Interviewer: What is the target, and where is its site?

Designer: It is a DUF86 domain-containing protein from Bacteroidota, and the site spans several helical segments and a loop. All structures and binding outcomes here are computed, and none has been measured.

Interviewer: The target sequence is MQRKLLKYILDIESVIEEIESIKKKTQNDFNLFSEDIIFQRAVERDLEIIGEAIRKMIEINPEIQITASKNIIGLRNIISHAYDSVEPEMLWGIIQKNIPVLADEIRKLKAG

The starting design, an 80-residue minibinder, is PSMPEQIKEITEEAKELFKQGNQTVALFYGMQQVKRKFKESLSMDAYKEYIKLALEEGMLDEEDVEEVEELARASVKRAQ

Computed backbone of the complex, before any changes:
């Protein structure tokens, strides 16, 4: 595995751990998540980091199988728009549905 | 335009994202636009119309409907 590819894998793992910590601190409860802008901003930043890392990994190896990549890269692009803030529901949808799948796929890539 | 017509327009916008392979982003982009379109008049009727169309278009799987409806209810409560 290329050294740069492993670096992005490890970065993604680290950021996923932060997202899981946020889920735990909000008791996996959307209402608690939606009431605290600090958690929302942290998740926005975390997803931006993950989306950029995935994009870079695909540039290195276009054959990489990351099924959540289009959703996470798409969200990162929306976040970067200066006047279109992201609502908590969208952040929540990604961290509940796409992040667990990504975590499994990253684990497999690391092992391979 | 009527509420169903407004929801149909929002659904078509979300569907364009869905065509790009962004199922989750497309679904919640539409949820976001419903919230922003109706603001203080936001209702479960509007969300249920969107959810119906999202199911028909394949942007939402039936197994996820209950979770999405709960998020919609939370948004309606916060708007009131």

Each variant builds on the incumbent, the best design so far. Does p.Arg36Met make a stronger or weaker binder than the start?

Designer: A weaker one, by prediction. The change removes a positive charge from the binder's helix 2, but neither design docks reliably, so contacts cannot explain the result.

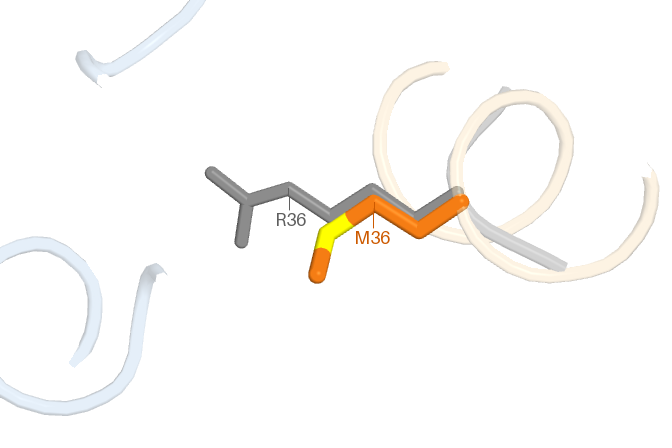
The p.Arg36Met change with the old binder laid onto the new pose, old side chain gray and new orange; target residues, blue in close-ups, are too distant to appear. Dashes in these pictures mark polar contacts in a single prediction; a bond that most other predictions lack is treated as absent in the text.

Interviewer: Is p.Asn22Ser/p.Gln23Met a better binder than the incumbent?

Designer: No, it is predicted to be poorer. Two amide side chains are replaced where a binder loop meets helix 2. The pose remains uncertain, and neither change can be blamed alone.

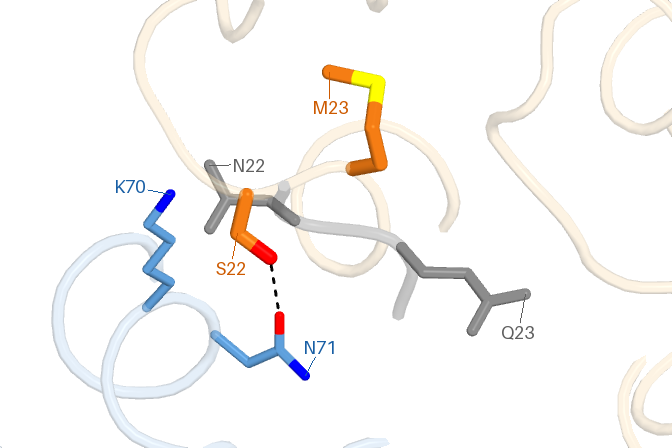
The p.Asn22Ser/p.Gln23Met changes, with target Lys70 and Asn71.

Interviewer: Is binding preserved with p.Gln20Asp/p.Phe28Arg?

Designer: No, predicted binding is reduced. Helix 1 gains an acid, and helix 2 trades an aromatic ring for a positive charge. Without a dependable pose, the cause stays open.

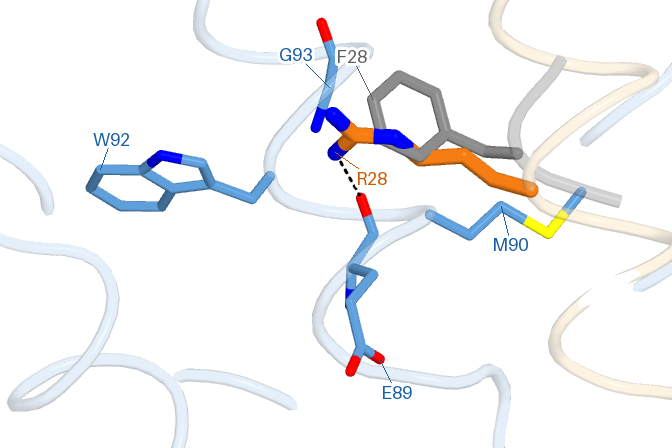
The p.Phe28Arg change, with target Glu89, Met90, Trp92 and Gly93.

Interviewer: Which describes p.Gln32Trp, stronger or weaker?

Designer: Weaker, as modelled. A bulky ring replaces a polar side chain on helix 2, and the binder still finds no convincing placement.

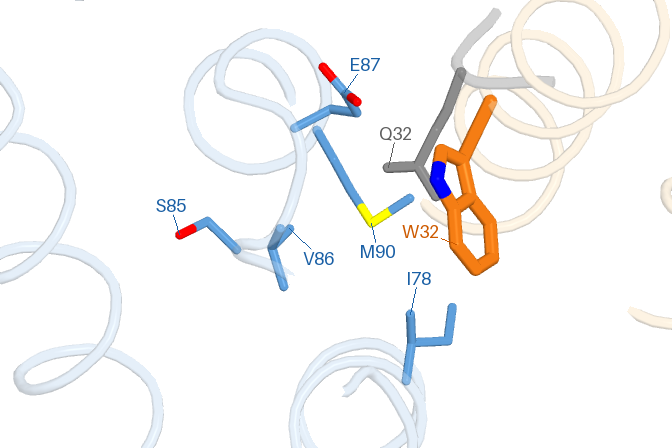
The p.Gln32Trp change, with target Ile78, Ser85, Val86, Glu87 and Met90.

Interviewer: Does p.Val25Trp make a better binder?

Designer: No, a poorer one is predicted. This enlarges a small hydrophobic residue on helix 2, but both poses are too uncertain to show whether crowding is responsible.

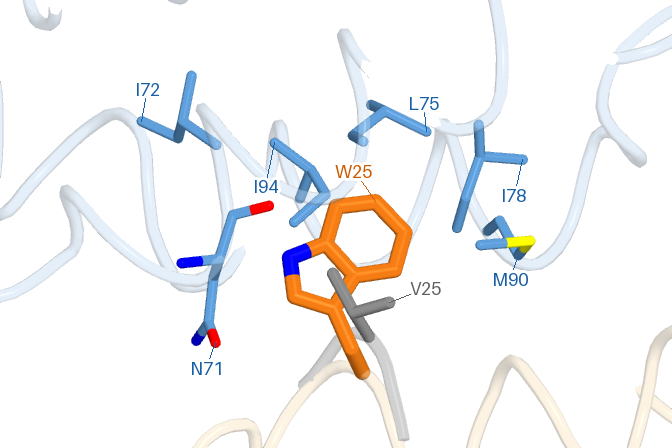
The p.Val25Trp change, with target residues including Asn71, Leu75 and Ile78.

Interviewer: Does binding hold up with p.Asn22Met?

Designer: It is predicted to improve greatly, and this variant becomes the incumbent. The binder now has a credible pose, with its loop residue Met22 against target Lys70 and Gly74. A flexible, nonpolar side chain plausibly suits lysine's hydrocarbon stem and the helix surface that glycine leaves open.

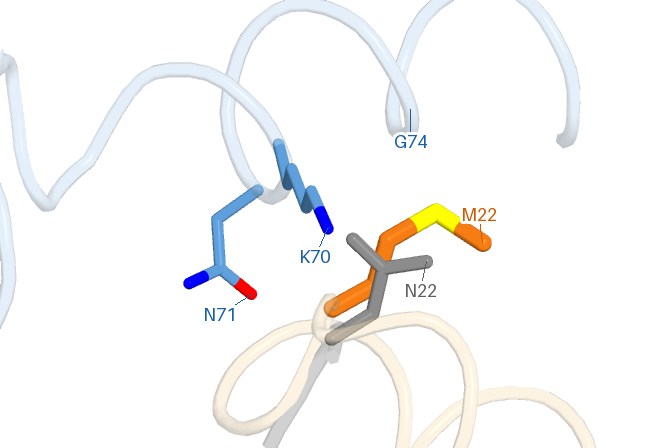
The p.Asn22Met change, with target Lys70, Asn71 and Gly74.

Interviewer: Is p.Met22Lys stronger or weaker than that incumbent?

Designer: Weaker, by prediction. Lysine still lies against target Lys70 and Gly74, but its charge may be unwelcome beside another lysine. Elsewhere, binder Lys35 loses its salt bridge to target Glu89, while binder Arg36 trades packing against target Glu87 for packing and a salt bridge with Asp84. Met22 stays.

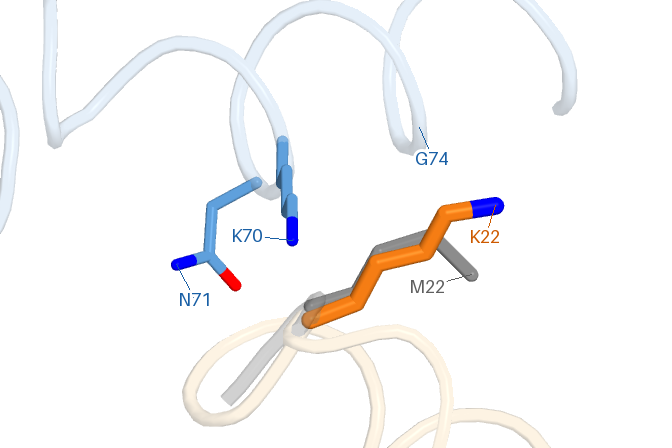
The p.Met22Lys change, with target Lys70, Asn71 and Gly74.

Interviewer: Is p.Ala46Pro/p.Glu70Lys a better binder?

Designer: Yes, it is predicted to be better, and both changes carry forward. These binder positions, in helices 3 and 4, make no consistent target contact before or after, and binder Arg36 stops packing against target Glu87. The contacts don't explain the gain, and neither change can be credited alone.

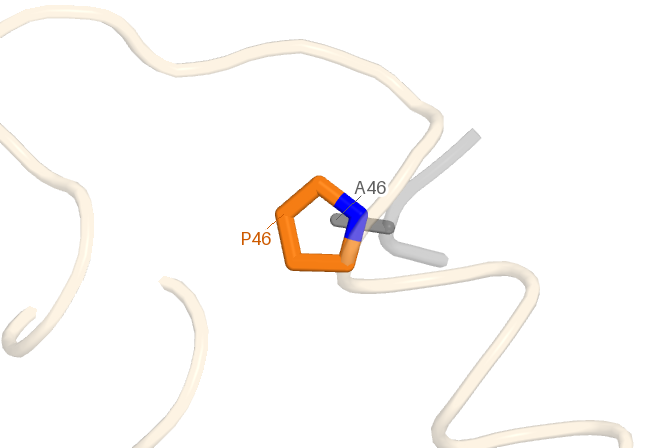
The p.Ala46Pro change, with no target residue near enough to draw.

Interviewer: Is binding preserved with p.Ser75Arg?

Designer: No, computed binding falls. On helix 4, serine's hydrogen bond to target Glu89 gives way to arginine's salt bridges with target Glu87 and Glu89. However, binder Arg36 loses its own bridge to Glu87, and binder Arg78 leaves target Phe30 and Ser34. The new pairs may cost more in existing contacts than they add.

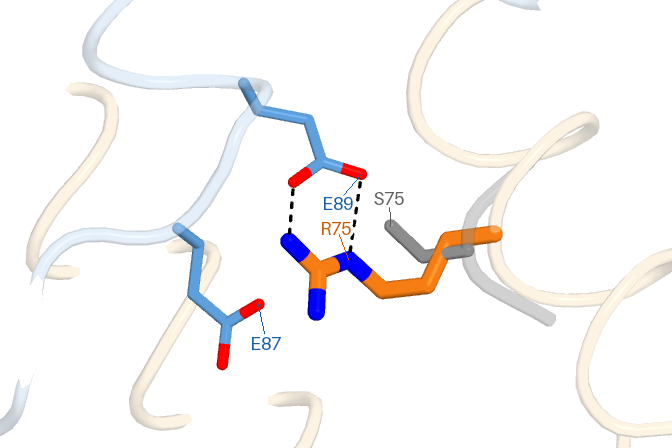
The p.Ser75Arg change, with target Glu87 and Glu89.

Interviewer: Does p.Asp64Pro bind more strongly or more weakly?

Designer: More weakly, as modelled. Binder Asp64, on helix 4, forms a salt bridge with target Lys97, which proline only grazes. Losing that charge pair is a likely cause, and proline may also disturb the helix.

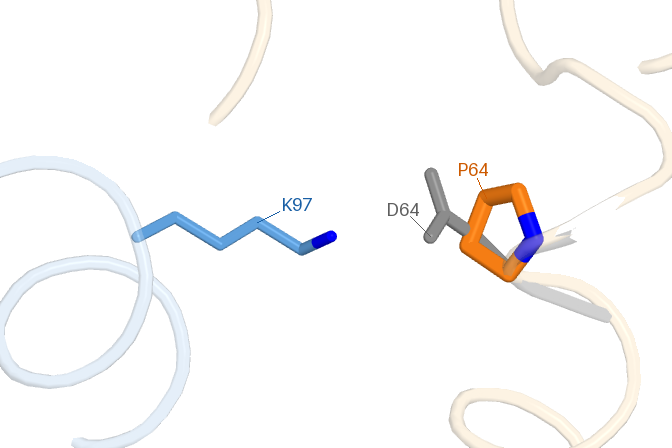
The p.Asp64Pro change, with target Lys97.

Interviewer: Is p.Gly21Ala better than the incumbent?

Designer: No, it is predicted to be far poorer. Binder Gly21 only brushes target Lys70 and Asn71, yet with alanine the binder no longer docks reliably. Glycine may allow a loop shape, or a close approach, that even a methyl group prevents.

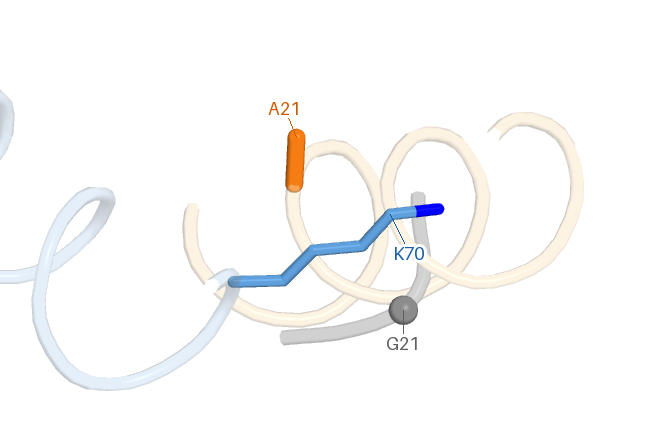
The p.Gly21Ala variant laid onto the earlier design's pose, with target Lys70.

Interviewer: Is binding maintained with p.Leu27Phe?

Designer: Maintained and improved, by prediction, so this is the new incumbent. Neither side chain at this helix 2 position keeps contact with the target, suggesting an indirect effect, perhaps through the binder's own packing. Binder Arg36 settles against target Glu87 again, and binder Asp61 gains a salt bridge to target Lys97. Meanwhile, binder Arg78 loses its packing against target Phe30 and Ser34 and its bridge to Glu89.

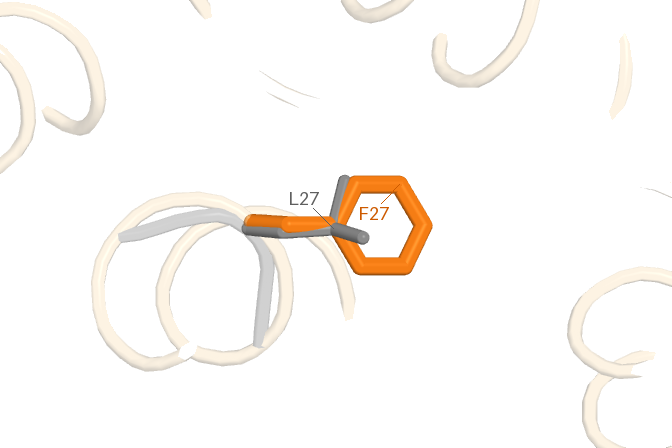
The p.Leu27Phe change, with no target residue near enough to draw.

Interviewer: On this background, is p.Ser75Arg stronger or weaker?

Designer: Far weaker, as computed. Serine's hydrogen bond to target Glu89 goes, and this time arginine scarcely meets that residue. Binder Lys35 also loses its bridge to Glu89, and binder Arg36 its packing against target Glu87. A nearby acid apparently does not guarantee that arginine will fit.

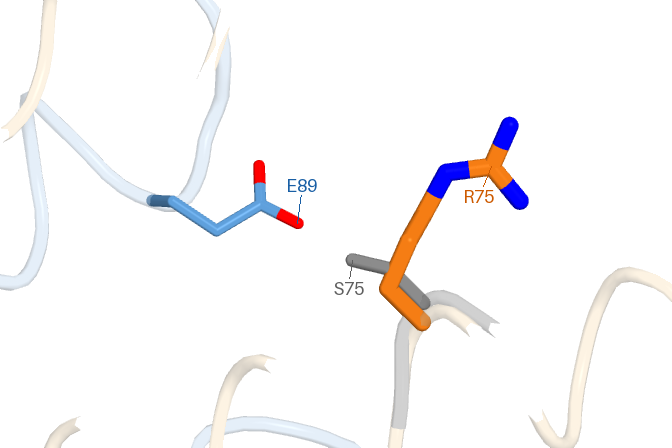
The p.Ser75Arg change, with target Glu89.

Interviewer: Does p.Phe28Trp give a better binder?

Designer: No, the prediction is a poorer one. Either ring, projecting from helix 2, rests on target Glu89, Met90 and Gly93. With tryptophan, binder Val25 gains contact with target Met90, but binder Leu71 leaves target Trp92 and binder Ser75 loses its hydrogen bond to target Glu89. The larger ring may nudge helix 4 away.

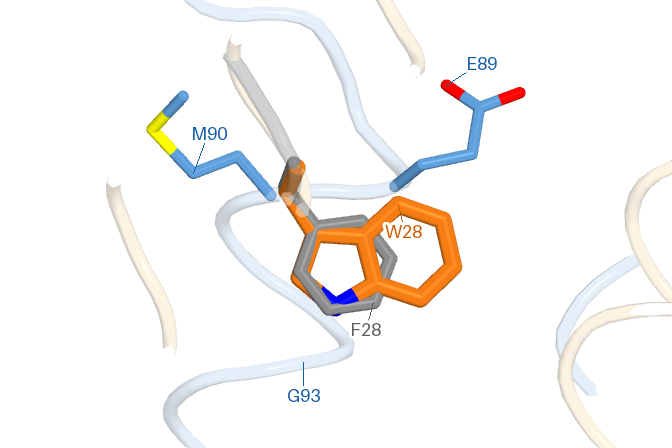
The p.Phe28Trp change, with target Glu89, Met90 and Gly93.

Interviewer: Is binding preserved with p.Thr24Val?

Designer: No, predicted binding drops sharply. Valine keeps this helix 2 position's backbone hydrogen bond to target Asn71 and its packing against target Gly93, Ile94 and Asn98, and adds packing against Asn71. But it lacks the hydroxyl that hydrogen-bonds to Asn98, which probably matters given how similar the two shapes are. Binder Asp61 also loses its bridge to target Lys97.

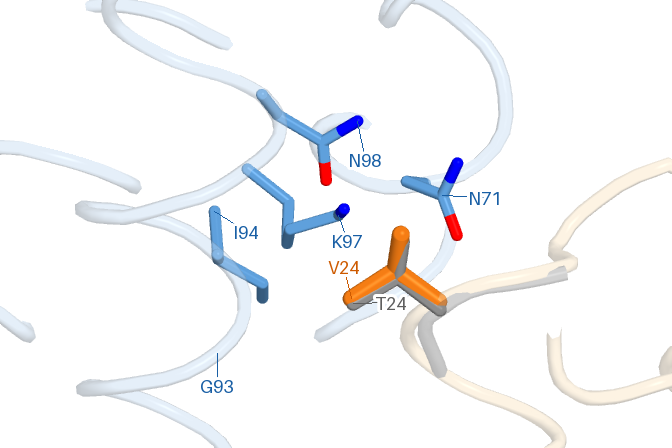
The p.Thr24Val change, with target Asn71, Gly93, Ile94, Lys97 and Asn98.

Interviewer: Is p.Arg36Glu a stronger binder or a weaker one?

Designer: A far weaker one, by prediction. Binder Arg36 forms salt bridges with target Asp84 and Glu87 and hydrogen-bonds to the backbone of target Ser85. Glutamate loses these and puts a negative charge near Asp84, where repulsion is likely. Other contacts shift too: target Glu89 gains binder Arg78 as a partner but loses its bonds to binder Lys35 and Ser75.

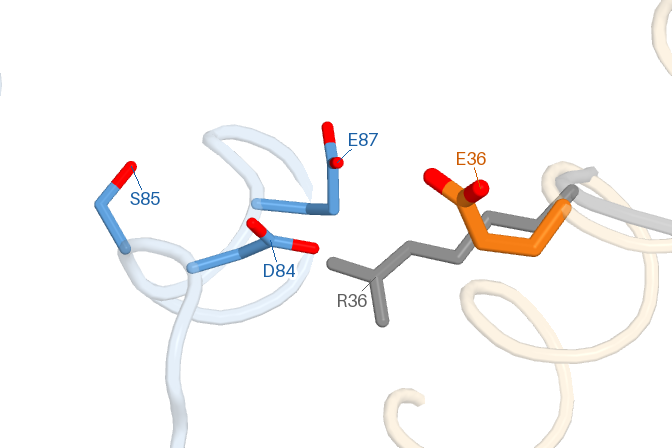
The p.Arg36Glu change, with target Asp84, Ser85 and Glu87.

Interviewer: Which design is best overall?

Designer: The one carrying p.Asn22Met/p.Leu27Phe/p.Ala46Pro/p.Glu70Lys. Its interface is confidently modelled, and it is predicted to bind far better than the start. Its sequence is PSMPEQIKEITEEAKELFKQGMQTVAFFYGMQQVKRKFKESLSMDPYKEYIKLALEEGMLDEEDVEEVEKLARASVKRAQ

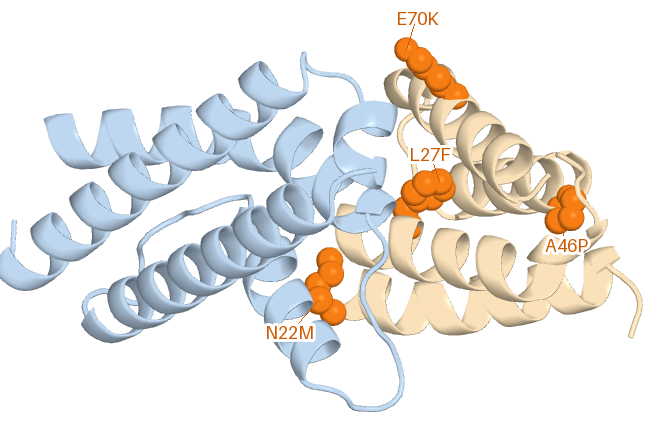
The whole final complex, target pale blue and binder pale orange, with side chains that differ from the start as orange spheres.

Interviewer: What does this target want from a binder?

Designer: The predictions favor an interface built on the binder's helix 2 and the loop before it. That means glycine at binder position 21, nonpolar methionine at 22 against target Lys70 and Gly74, and threonine at 24 offering a hydroxyl to target Asn98. The binder backbone from Gln23 to Val25 hydrogen-bonds to target Asn71. Binder Val25 covers target Leu75 and Ile78, while binder Phe28 lies over target Met90 and Gly93.

Toward the target's acidic Asp84, Glu87 and Glu89, they favor positive charge, supplied by binder Arg36 and Lys35, alongside hydrogen bonds from binder Gln32 and the small Ser75. Binder Asp61 and Asp64 complement target Lys97, and binder Leu71 meets target Phe30 and Trp92. Away from direct contact, they favor binder Phe27 and the Pro46 and Lys70 pair.

They argue against alanine at binder position 21, lysine at 22, removing the hydroxyl at 24, tryptophan at 28, an acid at 36, proline at 64 and arginine at 75. Tryptophan at 25 or 32 is also disfavored, though that evidence comes only from designs with uncertain poses.